Q: The target is a C_GCAxxG_C_C family redox protein from Bacillota.

Target sequence: MENTTRAEQAVEYKRKCNCAQAVLLAFAPELGKSKEELMAVSSGFGSGMGGMEGTCGAFCGAVMALGMLNKSDKPSKMIAKDMMQEFKEMSGATICGDLKGIKTGKMLCSCDDCVRHGVEVLEKRLAEL

Starting nanobody: EVQLLESGGGEVQPGGSLRLSCAASGFTVSDDWMHWYRQAPGKQREWVSTIDYDGGTLYAESVKGRFTISRDNAKNTLYLQMSSLRAEDTAVYYCARFVNSGPPEFVWGQGTLVTVKP

A: Every structure and binding outcome here is a computed prediction, not a measurement.

Q: With residues numbered sequentially along each chain, is N100L/F106Y harmful or helpful to the complex?

A: Neither; it is predicted to be roughly neutral, so the start remains the running best. In CDR3, Asn100 hydrogen-bonds through its backbone to target Ser110 and rests against Cys111, while the binder's Phe106 lies on target Gly105. Both replacements only graze the target, and the contacts don't explain why that costs so little.

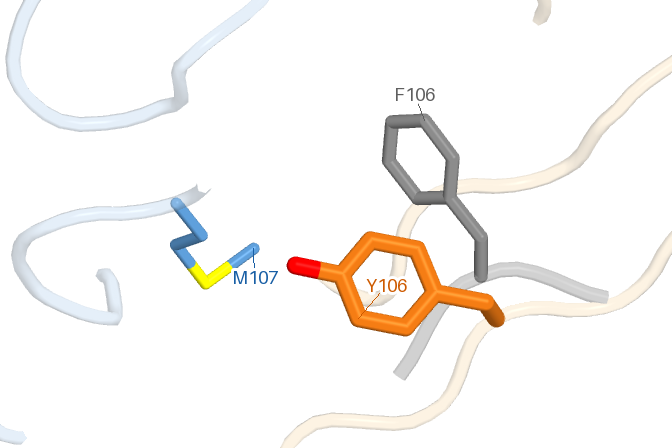
F106Y near target Met107, with the old binder laid onto the new pose, the old side chain gray, the new one orange and the target's residues blue. In every panel, a dashed line is a polar contact in that particular model; the text follows the consensus of the predictions, so the two can differ.

Q: Does Y53L/P104Q reduce the binder's affinity?

A: No, predicted affinity stays about level, and neither edit is kept. In CDR2, Tyr53 lies against target Lys14 and Asn18, whereas leucine just brushes Lys14. In CDR3, Gln104 keeps proline's contact with target Met107 but loses Leu108. The lost contacts seem to contribute little.

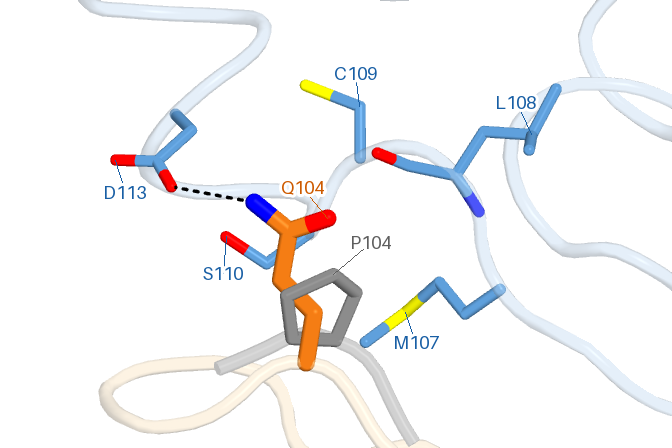
P104Q beside target Met107, Leu108, Cys109 and Ser110.

Q: Is Y53F tolerated without loss of affinity?

A: Yes, with computed affinity about unchanged, so the running best stands. Without its hydroxyl, the ring meets target Cys17 and Asn18 instead of Lys14 and Asn18, and the binder's Asn100 gains a hydrogen bond to the backbone of target Cys111. The hydroxyl appears dispensable.

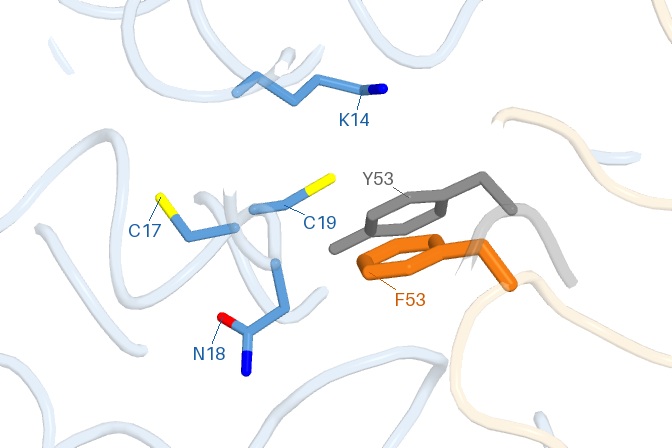
Y53F among target Lys14, Cys17, Asn18 and Cys19.

Q: Give me a call on Y53D/P104L: keep, cut, or indifferent?

A: Keep; predicted binding improves, making this the running best. Asp53 replaces aromatic packing with a salt bridge to Lys14, on a target helix. Leu104 spreads along the target loop from Met107 to Ser110 and forms a backbone hydrogen bond with Met107; unlike proline, leucine has a backbone NH to donate. Contact with target Met52 also passes from the binder's Thr50 to its Trp47. This round alone can't divide the credit.

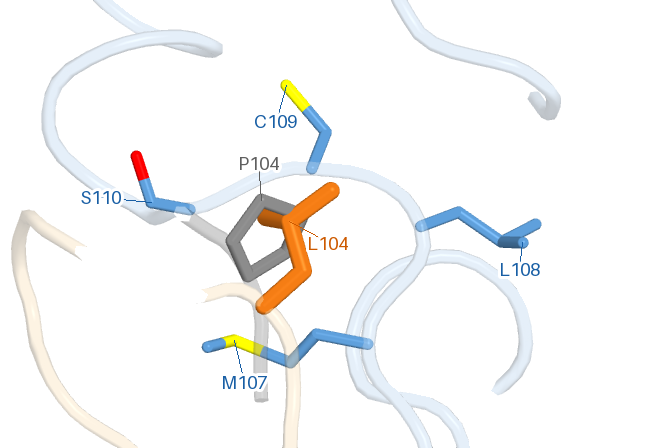
P104L alongside target Met107, Leu108, Cys109 and Ser110.

Q: Would you expect N100W/L104M to loosen the binder's hold?

A: Yes, the modelled hold is far looser, and the pair is dropped. In the running best, Asn100 makes backbone hydrogen bonds with target Ser110, Cys111 and Asp112, and the binder's Leu104 makes one with target Met107. The variant has no reliable placement on the target, so its contacts are unknown. Tryptophan may be too bulky here, but neither edit is isolated.

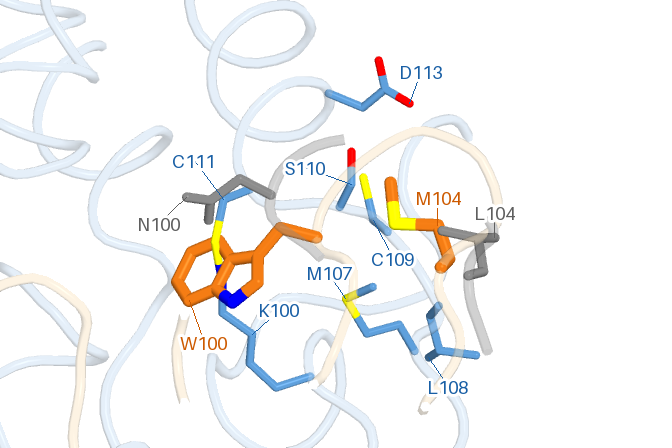
N100W/L104M laid onto the earlier design's pose, near target Lys100 and Met107 through Cys111.

Q: Would W33Y/L104V hurt the binder's grip?

A: Yes, it is predicted to weaken binding and isn't kept. Trp33 in CDR1 spans target Ser47, Met52 and Lys100; the smaller tyrosine hydrogen-bonds to Ser47 and touches Met52 but misses Lys100. The binder's Val104 retains only packing against target Met107. Elsewhere, the binder's Trp47 loses target Met52, and its Asn100 and Ser101 lose target Asp112. Either loss of reach could be responsible.

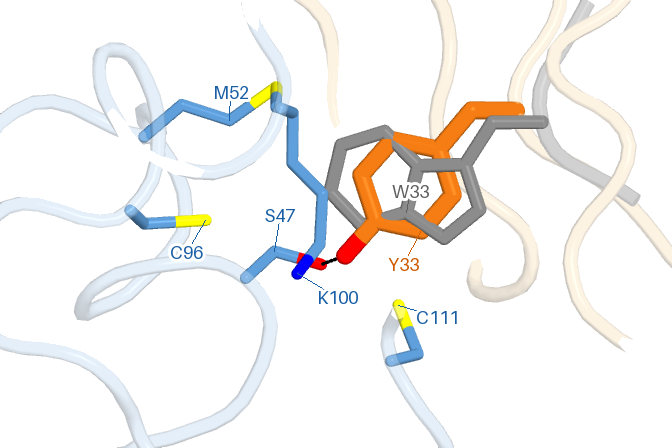
W33Y among target Ser47, Met52, Cys96 and Lys100.

Q: Is V99P/L104V harmful or helpful?

A: Neither; the prediction is roughly neutral, and the running best stays. In CDR3, Pro99 settles against target Met107, which valine only skimmed, while the binder's Val104 has none of leucine's steady contacts. Unless proline compensates, this points to W33Y as the costlier edit in the previous round.

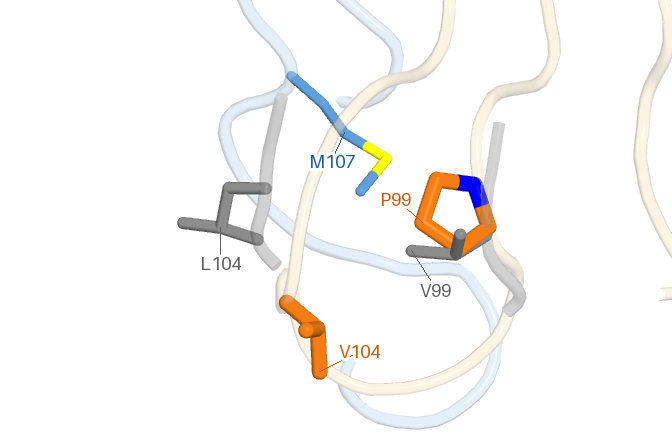
V99P/L104V near target Met107, with the old binder laid onto the new pose.

Q: Does L104P reduce affinity?

A: No, computed affinity is about the same, and Leu104 stays. Proline still touches target Met107 but gives up the backbone bond and the packing from Leu108 to Ser110. This variant is simply the start plus Y53D, so the binder's Asp53 probably accounts for most of the earlier gain.

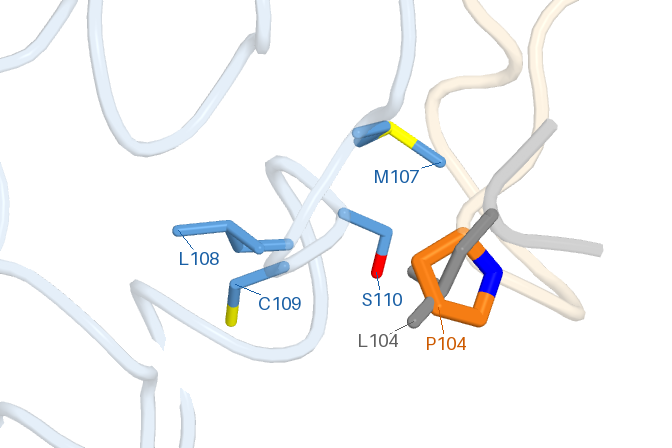
L104P beside target Met107, Leu108, Cys109 and Ser110.

Q: Is V99S tolerated without loss of affinity?

A: Yes, and predicted affinity even improves, so Ser99 joins the running best. Valine and serine both make only glancing contact with target Met107 and Ser110, so the contacts don't explain the gain. A small polar residue might suit the shape or solvent exposure of CDR3 better.

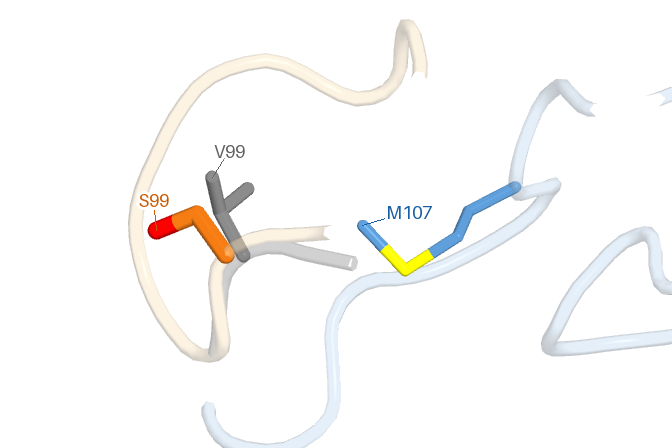
V99S near target Met107.

Q: What is your call on D52L/F98L: keep, cut, or indifferent?

A: Keep; modelled binding improves, and both edits enter the running best. In CDR2, Leu52 trades aspartate's hydrogen bond to target Ser47 for packing against it. In CDR3, Leu98 touches target Lys100 and Met107 as phenylalanine did, and the binder's Trp33 picks up target Cys96. Burying a charge is costly, so removing one may help, as may trimming the bulk at position 98.

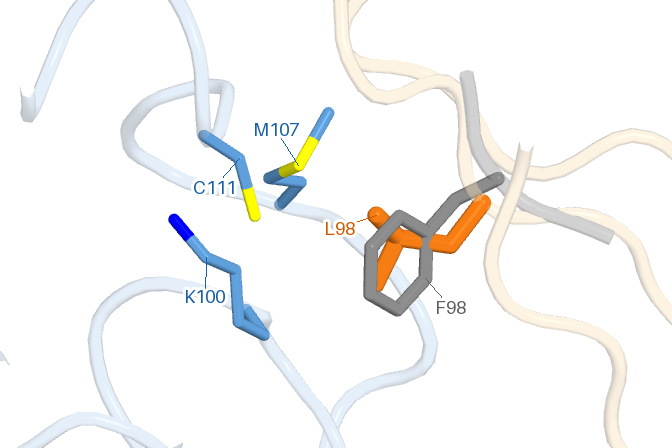
F98L among target Lys100, Met107 and Cys111.

Q: Would you expect D53G/S99I to loosen the hold?

A: Yes, the predicted hold loosens sharply, so both are discarded. Gly53 has no side chain to pair with target Lys14, the binder's Ile99 only grazes target Met107, and its Trp33 loses target Cys111. Losing the salt bridge and restoring a branched hydrophobic residue at 99 would plausibly undo two earlier gains.

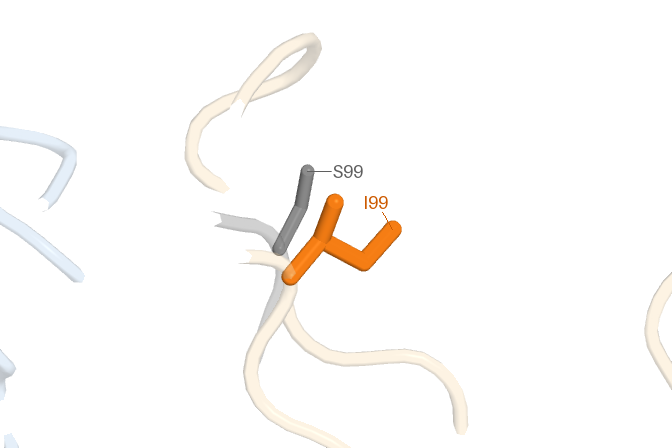
S99I, with no target residue close enough to be drawn.

Q: Would N100D/F106K hurt the grip?

A: Yes, binding is expected to be far weaker, and the running best stands. Asn100 pairs its backbone with target Cys111 and Asp112, while the binder's Phe106 covers target Gly105, Lys106 and Met107. The variant can't be placed with confidence. Its new aspartate might repel target Asp112, and its new lysine target Lys106, but both ideas are inferences.

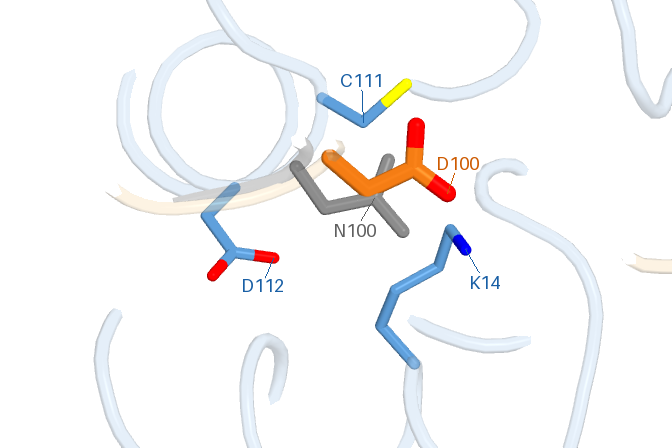
N100D near target Lys14, Cys111 and Asp112.

Q: Is W33L/S101G harmful or helpful?

A: Very harmful in the prediction, so it isn't carried forward. Trp33 reaches target Ser47, Met52, Cys96, Lys100 and Cys111, and Ser101 in CDR3 touches target Asp112. No dependable bound arrangement emerges for the variant. Leucine probably can't fill the space of the broad indole ring, in line with the W33Y round, though glycine may also make CDR3 too flexible.

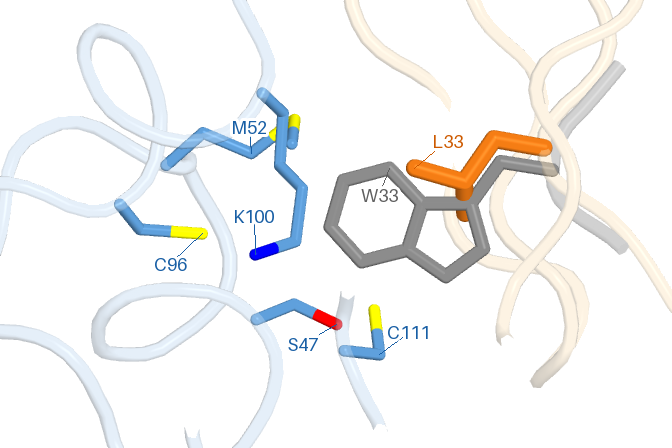
W33L among target Ser47, Met52, Cys96, Lys100 and Cys111.

Q: Does L58K reduce affinity?

A: Yes, computed affinity falls a long way, and Leu58 stays in CDR2. Lysine preserves leucine's contacts with target Gly51 and Met52 and even adds a salt bridge to Glu53, while the binder's Thr50 regains target Met52. The contacts don't account for the loss. Perhaps stripping water from a charge beside that methionine costs more than the bridge returns.

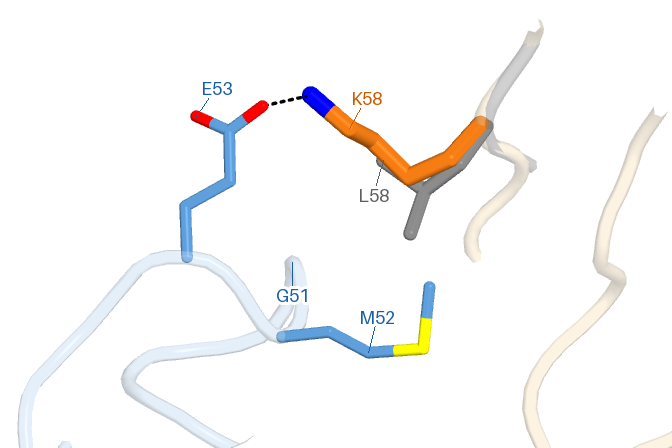
L58K near target Gly51, Met52 and Glu53, with the old binder laid onto the new pose.

Q: Is L52Y/L98S tolerated without loss of affinity?

A: Yes, and modelled affinity even rises, giving a new running best. Where leucine met only target Ser47, the binder's Tyr52 also covers target Gly50 and Met52 and hydrogen-bonds to the Gly50 backbone. Glycine leaves its backbone accessible, which may suit a flat ring with a polar tip. The binder's Ser98 keeps target Met107 but releases Lys100. The binder's His35, Thr50 and Phe106 gain target Ile102, Met52 and Gly101 respectively, while its Trp33 loses target Cys111. Either edit could drive this resettling.

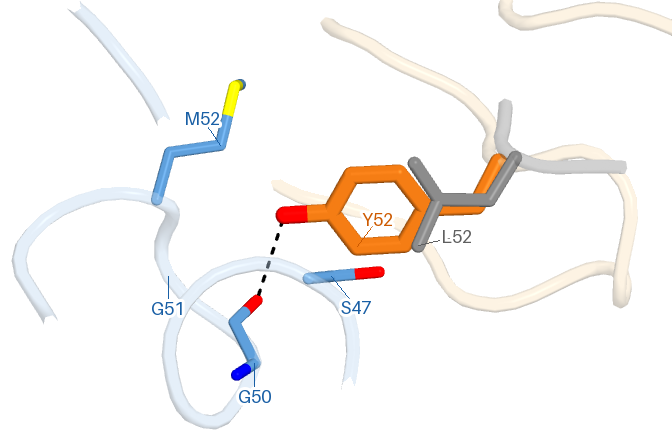
L52Y beside target Ser47, Gly50, Gly51 and Met52.

Q: Give me a call on F106S: keep, cut, or indifferent?

A: Cut; predicted binding is far worse. Phe106 lies across target Gly101, Gly105 and Lys106 and shares a backbone hydrogen bond with Gly105. Serine still bonds to Gly105 but loses the packing. The binder's Ser98 also loses target Met107, its Leu104 loses the backbone bond there, and its Glu105 stops packing against target Lys106. The ring seems to seat this whole stretch of CDR3.

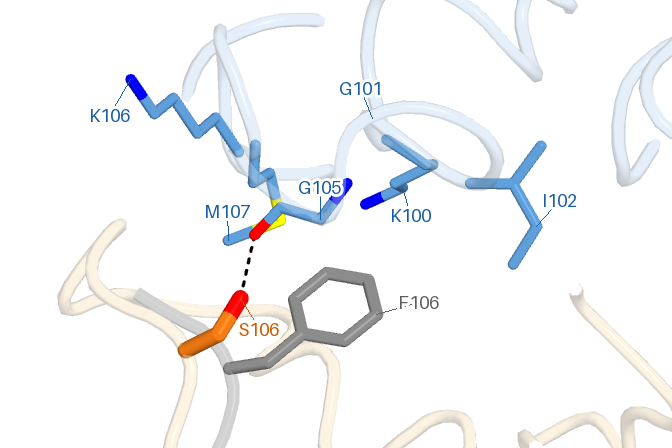
F106S among target Gly101, Gly105, Lys106 and Met107.

Q: Would you expect Y52N/S98Y to loosen the hold?

A: Yes, the computed hold is much looser, and neither edit is kept. Asn52 offers a hydrogen bond to target Ser47 in place of tyrosine's broad coverage. The binder's Tyr98 reaches target Lys100 as well as Met107, but its His35 loses target Ile102, and its Glu105 loses both packing and a salt bridge with target Lys106. A small polar residue at 52 with a ring at 98 resembles the starting arrangement, and either could be at fault.

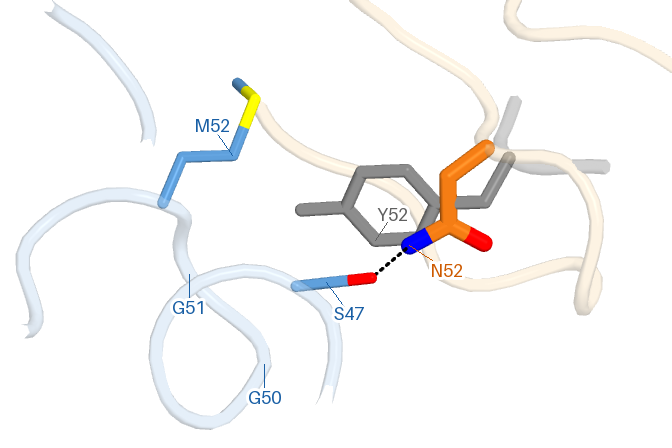
Y52N beside target Ser47, Gly50, Gly51 and Met52.

Q: Which design comes out best overall?

A: The one carrying D52Y/Y53D/F98S/V99S/P104L relative to the start. It is predicted to bind far better, with a confidently modelled interface.

Its sequence: EVQLLESGGGEVQPGGSLRLSCAASGFTVSDDWMHWYRQAPGKQREWVSTIYDDGGTLYAESVKGRFTISRDNAKNTLYLQMSSLRAEDTAVYYCARSSNSGPLEFVWGQGTLVTVKP

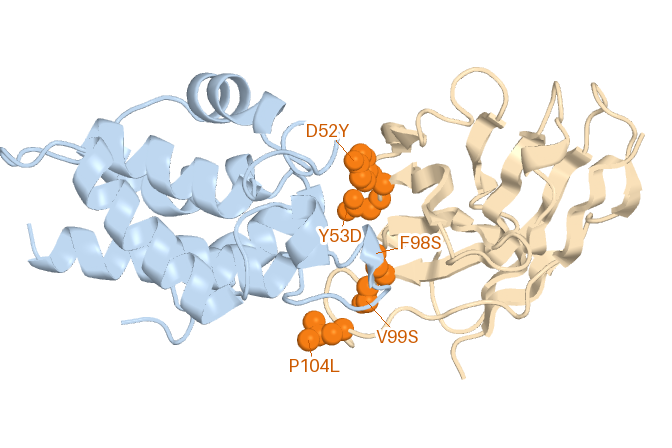
The whole final complex, with the target pale blue, the binder pale orange and the side chains that differ from the start as orange spheres.

Q: What does this target want from a binder?

A: The predictions favor broad rings against its glycine-containing loops. The binder's Trp33 spans target Ser47, Met52, Cys96 and Lys100, its Tyr52 caps target Gly50, and its Phe106 covers target Gly101 and Gly105. They also favor an acidic residue at binder position 53, facing target Lys14. The binder's Glu105 pairs with target Lys106, its His35, Tyr37 and Trp47 gather around target Ile102, and none of those four is tested by an edit.

Elsewhere in CDR3, serine is favored at 99, and a small residue may be at 98, though that position always changes together with 52. Asn100 supplies backbone hydrogen bonds, while position 104 looks forgiving. The predictions argue most directly against lysine at binder position 58 and serine at 106. From paired edits, they also caution against shrinking Trp33, removing the acid at 53, or putting tryptophan or aspartate at 100.